# Engineering a nanobody against a Halomonas urease-associated protein

The target is a urease-associated protein from Halomonas sp. HAL1, possibly a single domain of it: MLQLRPNCECCDKDLPPDAAAVICSFECTFCPECANGVLAGSCPNCGGHFSPRPVRPSHLLDKYPASSERIVKAP

The starting nanobody, numbered sequentially rather than by an antibody scheme: QVQLVESGGGLVRTGGSLRLSCAASGSLSSLYTTKWYRQAPGLQREWIATIFSRGLVVYASSVEGRFTGSRENEETVYLYLNNLEPEDTAVYYCEVYDHPIRRYYWGQGTQVTVSS

The predicted pose of the binder on its target:
Amino acid sequence: MLQLRPNCECCDKDLPPDAAAVICSFECTFCPECANGVLAGSCPNCGGHFSPRPVRPSHLLDKYPASSERIVKAP
Amino acid sequence: QVQLVESGGGLVRTGGSLRLSCAASGSLSSLYTTKWYRQAPGLQREWIATIFSRGLVVYASSVEGRFTGSRENEETVYLYLNNLEPEDTAVYYCEVYDHPIRRYYWGQGTQVTVSS
């Protein structure tokens, strides 16, 4: 099941579950700006391409919530 | 279970250099992200750098140009601290996220003290 991670793992920008975000096959999660910019379309961990992160329907988030565990924590 | 150990800290004069290491005492996947943080007494923890498994490094603006991160192998990453200033005095921590198994690991820190 997708975690729906809470932030861009490059710039730490918040990515709520309905925000535009991209993921690699291991669900490393980035904002579109970092994905197209510094990452140049490739995951910095696995080297694979990105796909748009699907949005979980809001009525299912109550039972299957998005992750709140930040991968990169800003000060 | 994986344990992370930071090492390489110590006392150094202003302008000096240190190499910190973050070593795992167990098996990590090849797909992990390492983050370096520091905490000075009475201050909040400050993110310093992120080292992605393919070698890309992102730095906080406070250290960019002075610190260099690198991945030595699947078990060890380095953080090179150059042109150190007294404001860099802190306990330095590494944190690892292993993406395939979705787990964090973190160490107990290594002290860096920069004297004037």
């Amino acid at each position: 099941m997708l975690q729906l991670r809470p932030n861009c793992e490059c710039c730490d920008k918040d990515l709520p579950p309905d925000a535009a975000a991209v993921i690699c096959s291991f669900e490393c999660t980035f904002c579109p700006e970092c994905a197209n910019g510094v990452l140049a379309g490739s995951c910095p961990n696995c080297g694979g391409h990105f796909s748009p992160r699907p949005v979980r329907p809001s009525h299912l988030l109550d039972k299957y919530p998005a992750s709140s565990e930040r991968i990169v924590k800003a000060p | 279970q994986v344990q992370l150990v930071e090492s390489g800290g110590g006392l150094v004069r202003t302008g000096g250099s240190l190499r910190l290491s973050c070593a795992a005492s167990g098996s990590l996947s090849s797909l992990y992200t390492t983050k370096w943080y520091r905490q000075a007494p009475g201050l909040q923890r400050e993110w310093i750098a992120t080292i992605f498994s393919r070698g890309l490094v992102v730095y906080a603006s406070s250290v960019e140009g002075r610190f260099t991160g690198s991945r030595e192998n699947e078990e060890t990453v380095y953080l090179y601290l150059n042109n150190l200033e007294p404001e860099d005095t802190a306990v330095y921590y590494c944190e690892v996220y292993d993406h395939p198994i979705r787990r964090y690991y973190w160490g107990q820190g290594t002290q860096v003290t920069v004297s004037s």

All structures and outcomes here are computed predictions, unverified by experiment.

## Round 1: Arg54→Asp

The binder with Arg54→Asp is predicted to bind far more weakly than the parent sequence, here the starting nanobody. In CDR2, Arg54 packs along target residues Pro44 to Gly47 and forms a backbone-to-backbone hydrogen bond with Pro44. The variant has no reliable modelled placement. A short carboxylate, costly to strip of water, may suit this uncharged loop poorly.

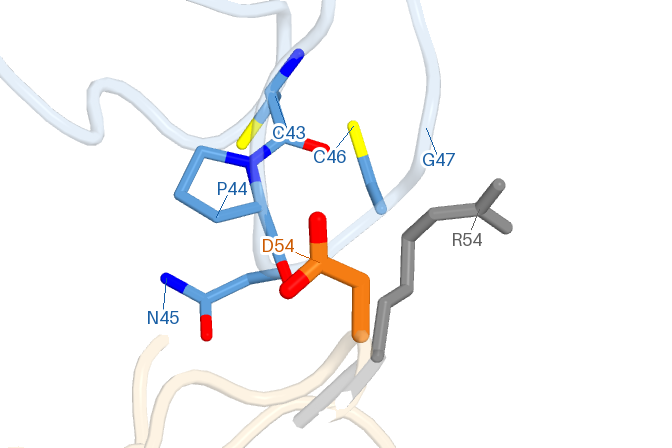
Arg54→Asp, overlaid on the parent's pose beside target Cys43 to Gly47, with the old side chain gray, the new one orange and target residues blue. Here and below, any dashes link polar atoms that lie close in one sampled model; a bond that most other predictions lack is treated as absent in the text.

## Round 2: His99→Asp

Introduced into the parent sequence, His99→Asp produces a large predicted loss in binding. His99, in CDR3, hydrogen-bonds to target Arg5 and Asn45 and rests against Cys28 and Asn45. Aspartate might seem a natural partner for Arg5, but no dependable pose emerges. The imidazole's reach and shape probably matter more than a complementary charge.

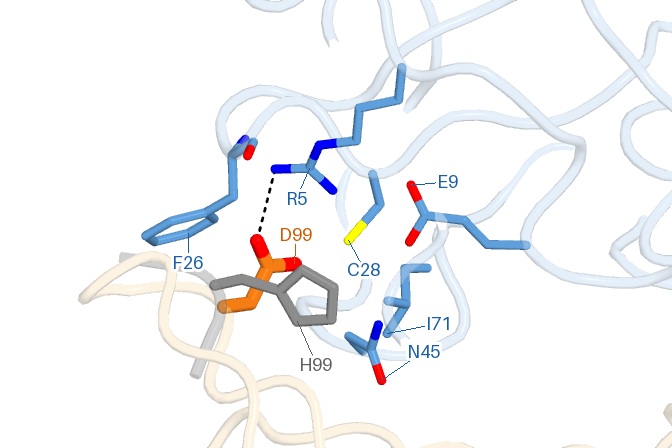
His99→Asp with target Arg5, Cys28 and Asn45.

## Round 3: Thr50→His

Predicted affinity with Thr50→His declines from that of the parent sequence. Thr50, in CDR2, only grazes target Val72, whereas histidine packs against target Glu9 and hydrogen-bonds to its backbone. However, binder Thr33, Ser53 and His99 each lose an interaction with target Asn45, which apparently outweighs the gain.

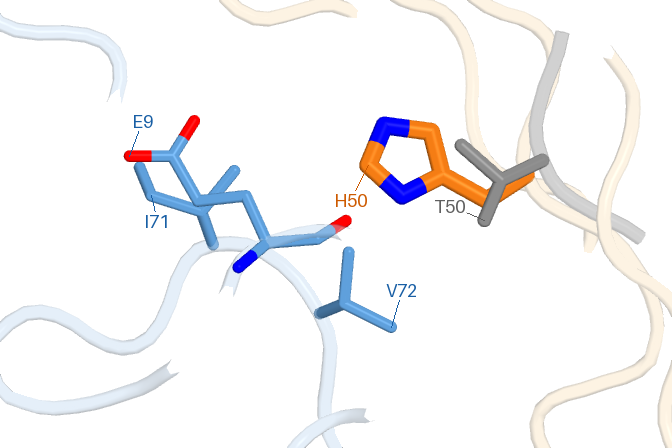
Thr50→His with target Glu9, Ile71 and Val72.

## Round 4: Arg54→Tyr

The predicted outcome of Arg54→Tyr is a large loss of binding. Arginine's contacts with target Pro44 to Gly47 give way to an uncertain pose. Contacts therefore cannot explain the result, though a long, rigid ring may be hard to fit against this loop.

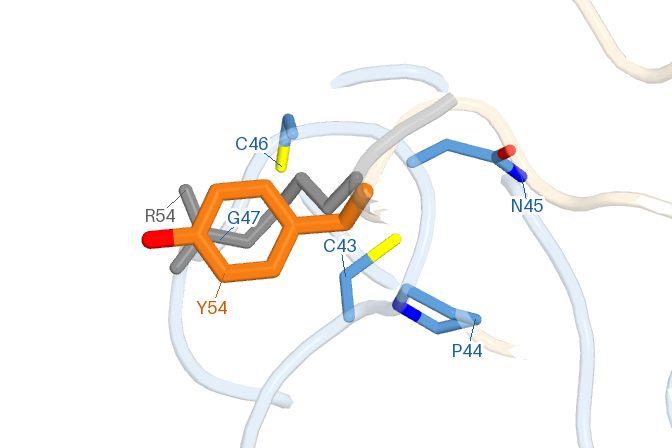
Arg54→Tyr beside target Cys43 to Gly47.

## Round 5: Tyr104→Arg

The Tyr104→Arg variant shows neither gain nor loss in predicted binding, so the parent sequence stays. Tyr104, in CDR3, packs on target Glu69 and Ile71 and hydrogen-bonds to the backbone of Arg70 and Ile71. Arginine preserves the packing and bonds to the Glu69 backbone instead, suggesting that the aromatic ring is dispensable.

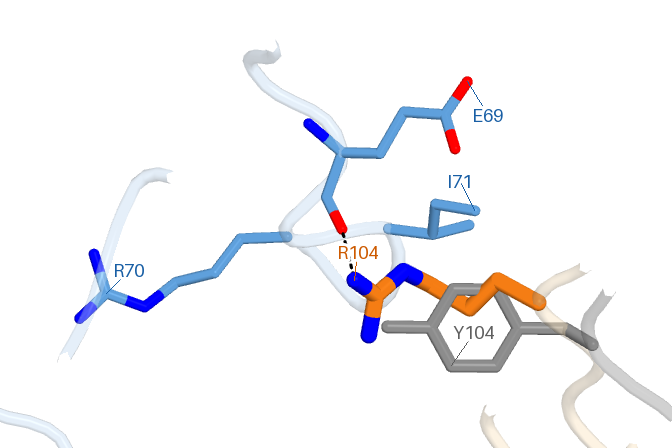
Tyr104→Arg with target Glu69, Arg70 and Ile71.

## Round 6: Thr33→Val

With Thr33→Val, predicted binding deteriorates relative to the parent sequence. Thr33, in CDR1, hydrogen-bonds to target Asn45. Valine has nearly the same shape but no hydroxyl, and merely brushes Asn45, while binder His99 also stops packing there. The comparison points to the hydroxyl as the useful feature.

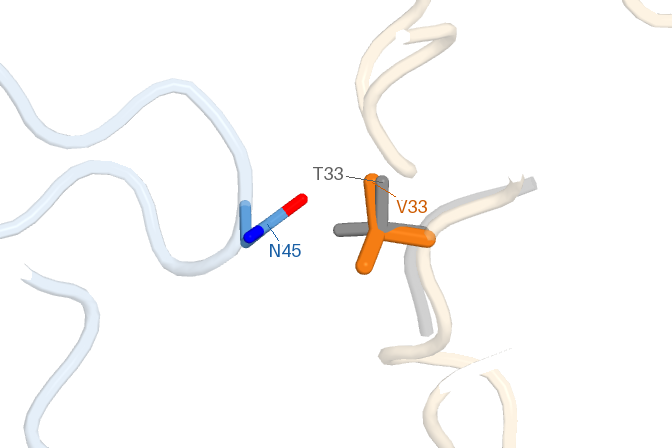
Thr33→Val with target Asn45.

## Round 7: Phe52→Ser

The binder with Phe52→Ser is predicted to fall far short of the parent sequence. Phe52, in CDR2, lies against target Glu9, Cys10, Phe30, Pro44 and Asn45. With serine, the binder finds no well-defined position, plausibly because so small and polar a residue leaves this broad patch uncovered.

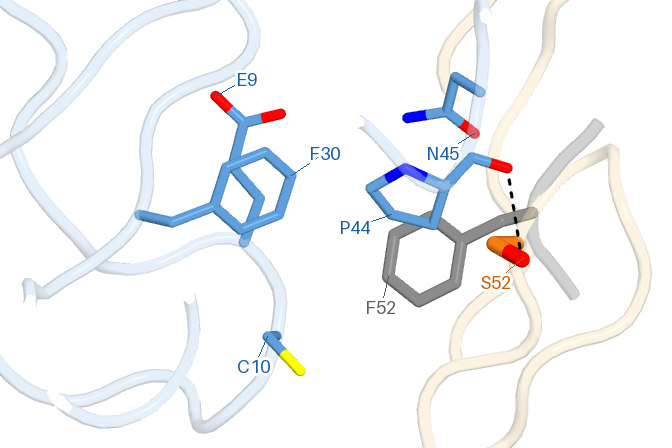
Phe52→Ser with target Glu9, Cys10, Phe30, Pro44 and Asn45.

## Round 8: Leu31→Trp

Placed in the parent sequence, Leu31→Trp produces a predicted loss in binding. Both side chains at this CDR1 position pack on target Phe26 and Cys46. Elsewhere, binder Trp47, Leu56 and Tyr97 gain contacts, but Pro100 leaves target Phe26 and Tyr104 stops packing on target Ile71. The bulky indole may shift the binder unfavorably.

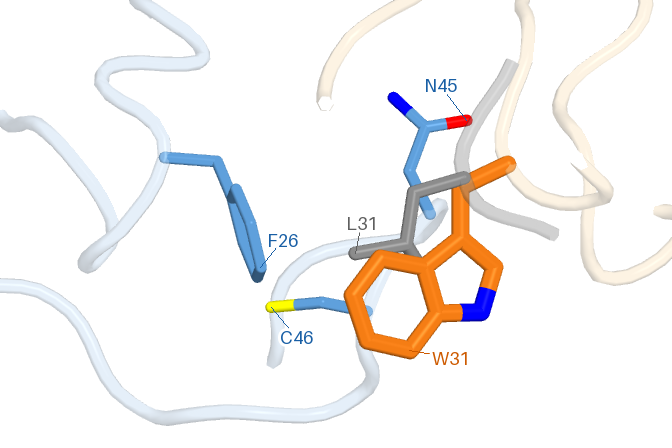
Leu31→Trp with target Phe26, Asn45 and Cys46.

## Round 9: Pro100→Lys

Computed affinity with Pro100→Lys falls below that of the parent sequence. Pro100, in CDR3, rests on target Phe26, while lysine makes no lasting contact, and binder Tyr104 loses its packing on target Ile71. Proline probably supplies both a nonpolar face and a restraint on the loop.

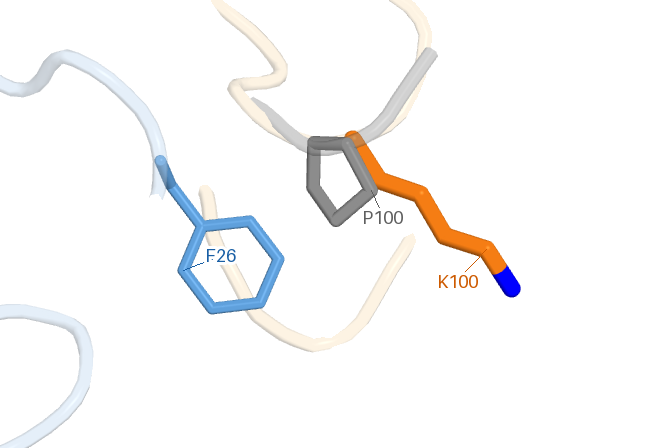
Pro100→Lys with target Phe26.

## Round 10: Ser53→Thr

The expected outcome of Ser53→Thr is no real change in binding, and serine is retained. Like serine, threonine at this CDR2 position packs against target Asn45 and hydrogen-bonds to it. The bond to the Asn45 backbone disappears, as does binder Arg54's contact with target Cys46, but the extra methyl seems tolerable.

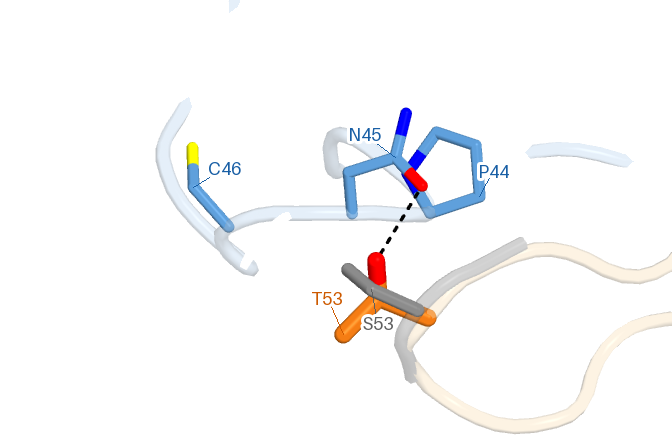
Ser53→Thr with target Pro44, Asn45 and Cys46.

## Round 11: Lys35→Arg

The Lys35→Arg variant is modelled to bind about as well as the parent sequence and is not adopted. Lys35, in CDR1, packs on target Ile71 and Val72 and hydrogen-bonds to the Ile71 backbone. Arginine trades these contacts for a salt bridge with target Asp12. Binder Leu56, Tyr97 and Trp106 gain packing while Tyr104 loses some, and the exchanges appear to cancel.

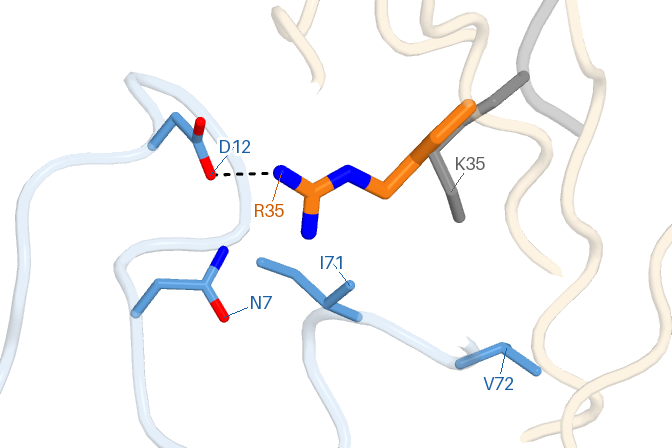
Lys35→Arg with target Asp12, Ile71 and Val72.

## Round 12: Lys35→Phe

With Lys35→Phe, predicted binding improves, and the variant becomes the parent sequence. Phenylalanine gives up lysine's hydrogen bond but still packs on target Ile71 and Val72. Binder Tyr37 now reaches target Lys73, and Leu56 reaches target Val38. A nonpolar ring likely suits isoleucine and valine better than a charged amine does.

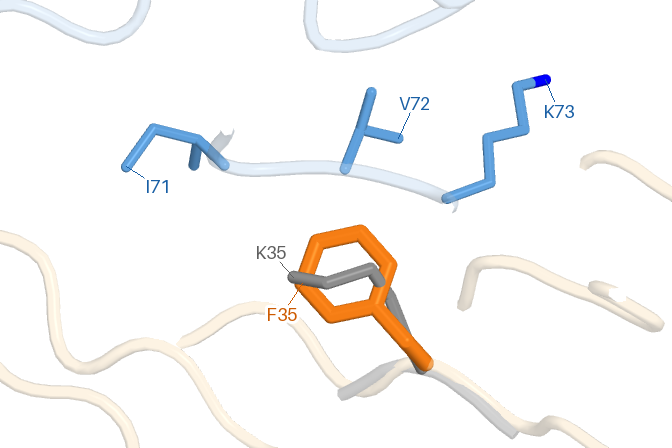
Lys35→Phe with target Ile71, Val72 and Lys73.

## Round 13: Thr33→Lys

The binder with Thr33→Lys is predicted to underperform the parent sequence by a wide margin. Lysine replaces the hydrogen bond to target Asn45 with a salt bridge to target Glu9. Binder Val58 picks up target Cys10, but Tyr37, Ser53 and Leu56 all lose packing. As with valine, giving up the Asn45 bond seems costly, and the longer chain may add disruption.

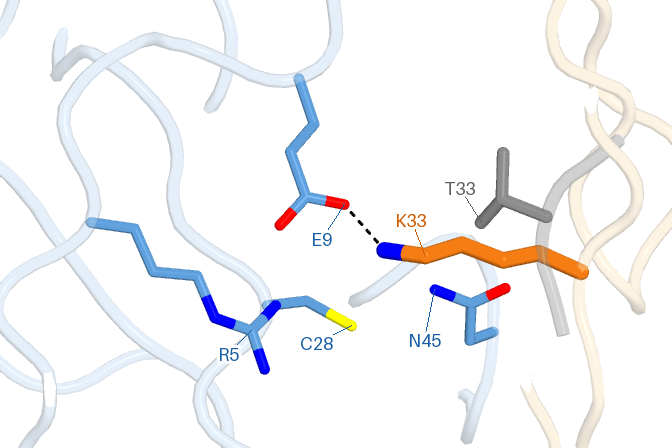
Thr33→Lys with target Arg5, Glu9, Cys28 and Asn45.

## Round 14: Leu31→Ile

Introduced into the parent sequence, Leu31→Ile produces a predicted gain in binding and is carried forward with Phe35. Isoleucine keeps leucine's contacts with target Phe26 and Cys46 and adds Asn45, although binder Ser53 loses its bond to the Asn45 backbone and His99 stops packing on that residue. Branching nearer the backbone may improve the fit without tryptophan's bulk.

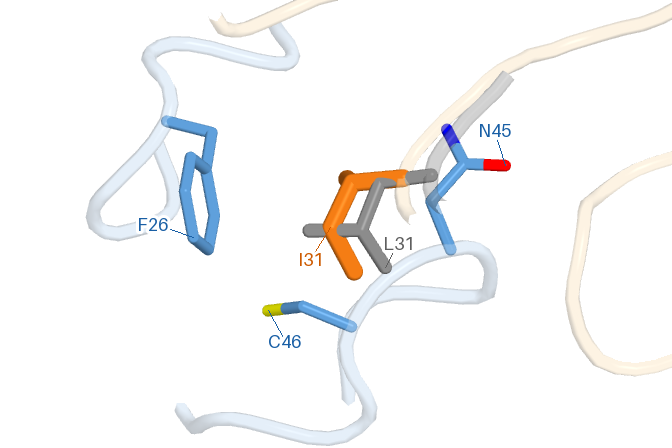
Leu31→Ile with target Phe26, Asn45 and Cys46.

## Round 15: Arg54→Leu

Predicted affinity with Arg54→Leu shows no real departure from the parent sequence, so arginine stays. Leucine keeps the backbone hydrogen bond with target Pro44 and packs on Pro44 and Asn45, though no longer on Cys46 or Gly47. Positive charge thus seems unnecessary in this background. An aliphatic stretch, which leucine and arginine offer but aspartate and tyrosine lack, may be what counts.

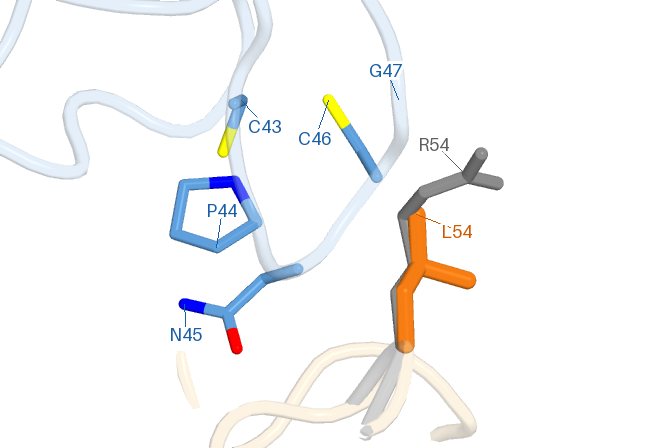
Arg54→Leu beside target Cys43 to Gly47.

## Round 16: Tyr104→Ser

The predicted outcome of Tyr104→Ser is a gain in binding, and the mutation joins the parent sequence. Serine surrenders tyrosine's packing and hydrogen bonds, only skimming target Glu69 and Lys73. Meanwhile, binder Glu95 packs against Lys73 and forms a salt bridge with it, and binder Arg45 hydrogen-bonds to its backbone. Removing bulk, which arginine did not do, may let this target segment settle against the nanobody.

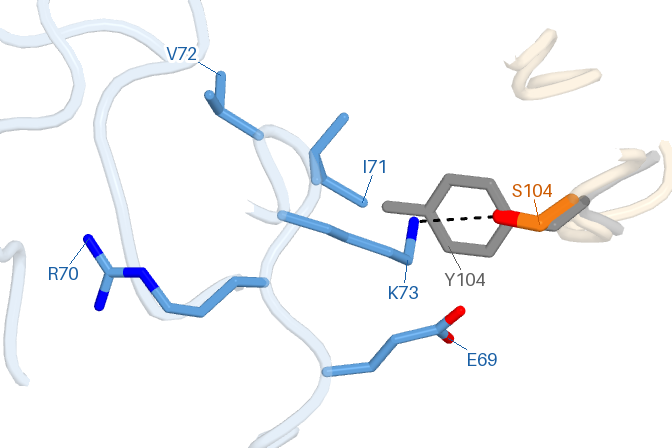
Tyr104→Ser beside target Glu69 to Lys73.

## Round 17: Phe35→Tyr

The Phe35→Tyr variant is predicted to bind less well than the parent sequence and is dropped. Tyrosine keeps phenylalanine's contact with target Ile71 but loses Val72, and binder Trp106 parts from target Lys73. The added hydroxyl gains no hydrogen bond to the target and may crowd the nonpolar contact.

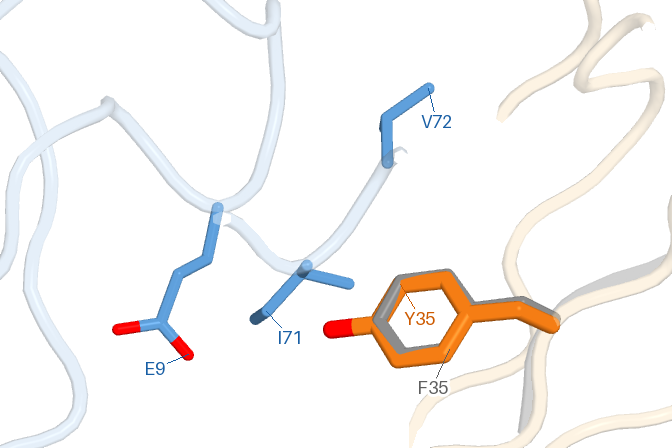
Phe35→Tyr with target Glu9, Ile71 and Val72.

## The design with Leu31→Ile/Lys35→Phe/Tyr104→Ser

The best design carries Leu31→Ile/Lys35→Phe/Tyr104→Ser. It has a confidently modelled interface and is predicted to bind far better than the starting nanobody.

Its sequence is: QVQLVESGGGLVRTGGSLRLSCAASGSLSSIYTTFWYRQAPGLQREWIATIFSRGLVVYASSVEGRFTGSRENEETVYLYLNNLEPEDTAVYYCEVYDHPIRRSYWGQGTQVTVSS

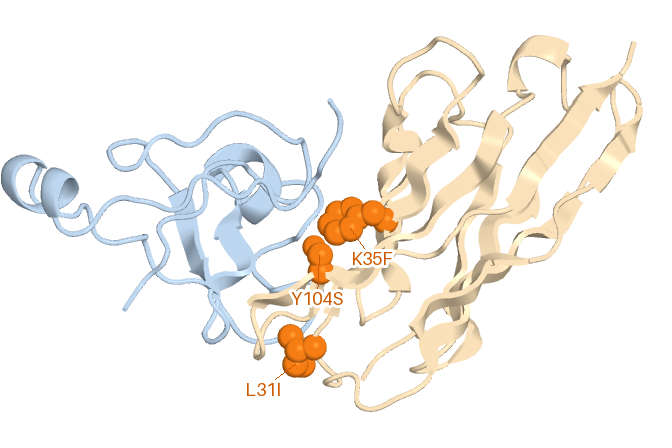
The final complex, with the target pale blue, the binder pale orange and the mutated side chains as orange spheres.

## What this target wants from a binder

The predictions favor a binder that surrounds target Asn45 with well-placed polar groups: threonine at binder position 33, serine or threonine at 53, and histidine at 99, which also reaches target Arg5. Around these they favor nonpolar packing, with Phe52 over target Cys10, Phe30 and Pro44, and Ile31 and Pro100 against target Phe26. Binder position 54 accepts arginine or leucine beside target Pro44.

Along the target's C-terminal segment, the predictions favor phenylalanine at binder position 35, against Ile71 and Val72. A small serine at 104 appears to let binder Tyr37, Arg45, Glu95 and Trp106 gather around target Lys73.

They disfavor aspartate at binder positions 54 and 99, tyrosine at 35 and 54, tryptophan at 31, serine at 52, lysine at 100, and valine or lysine at 33. New bonds to target Glu9, from His50 or Lys33, come with weaker predicted binding, so avoid gaining a polar contact at the expense of the network around Asn45.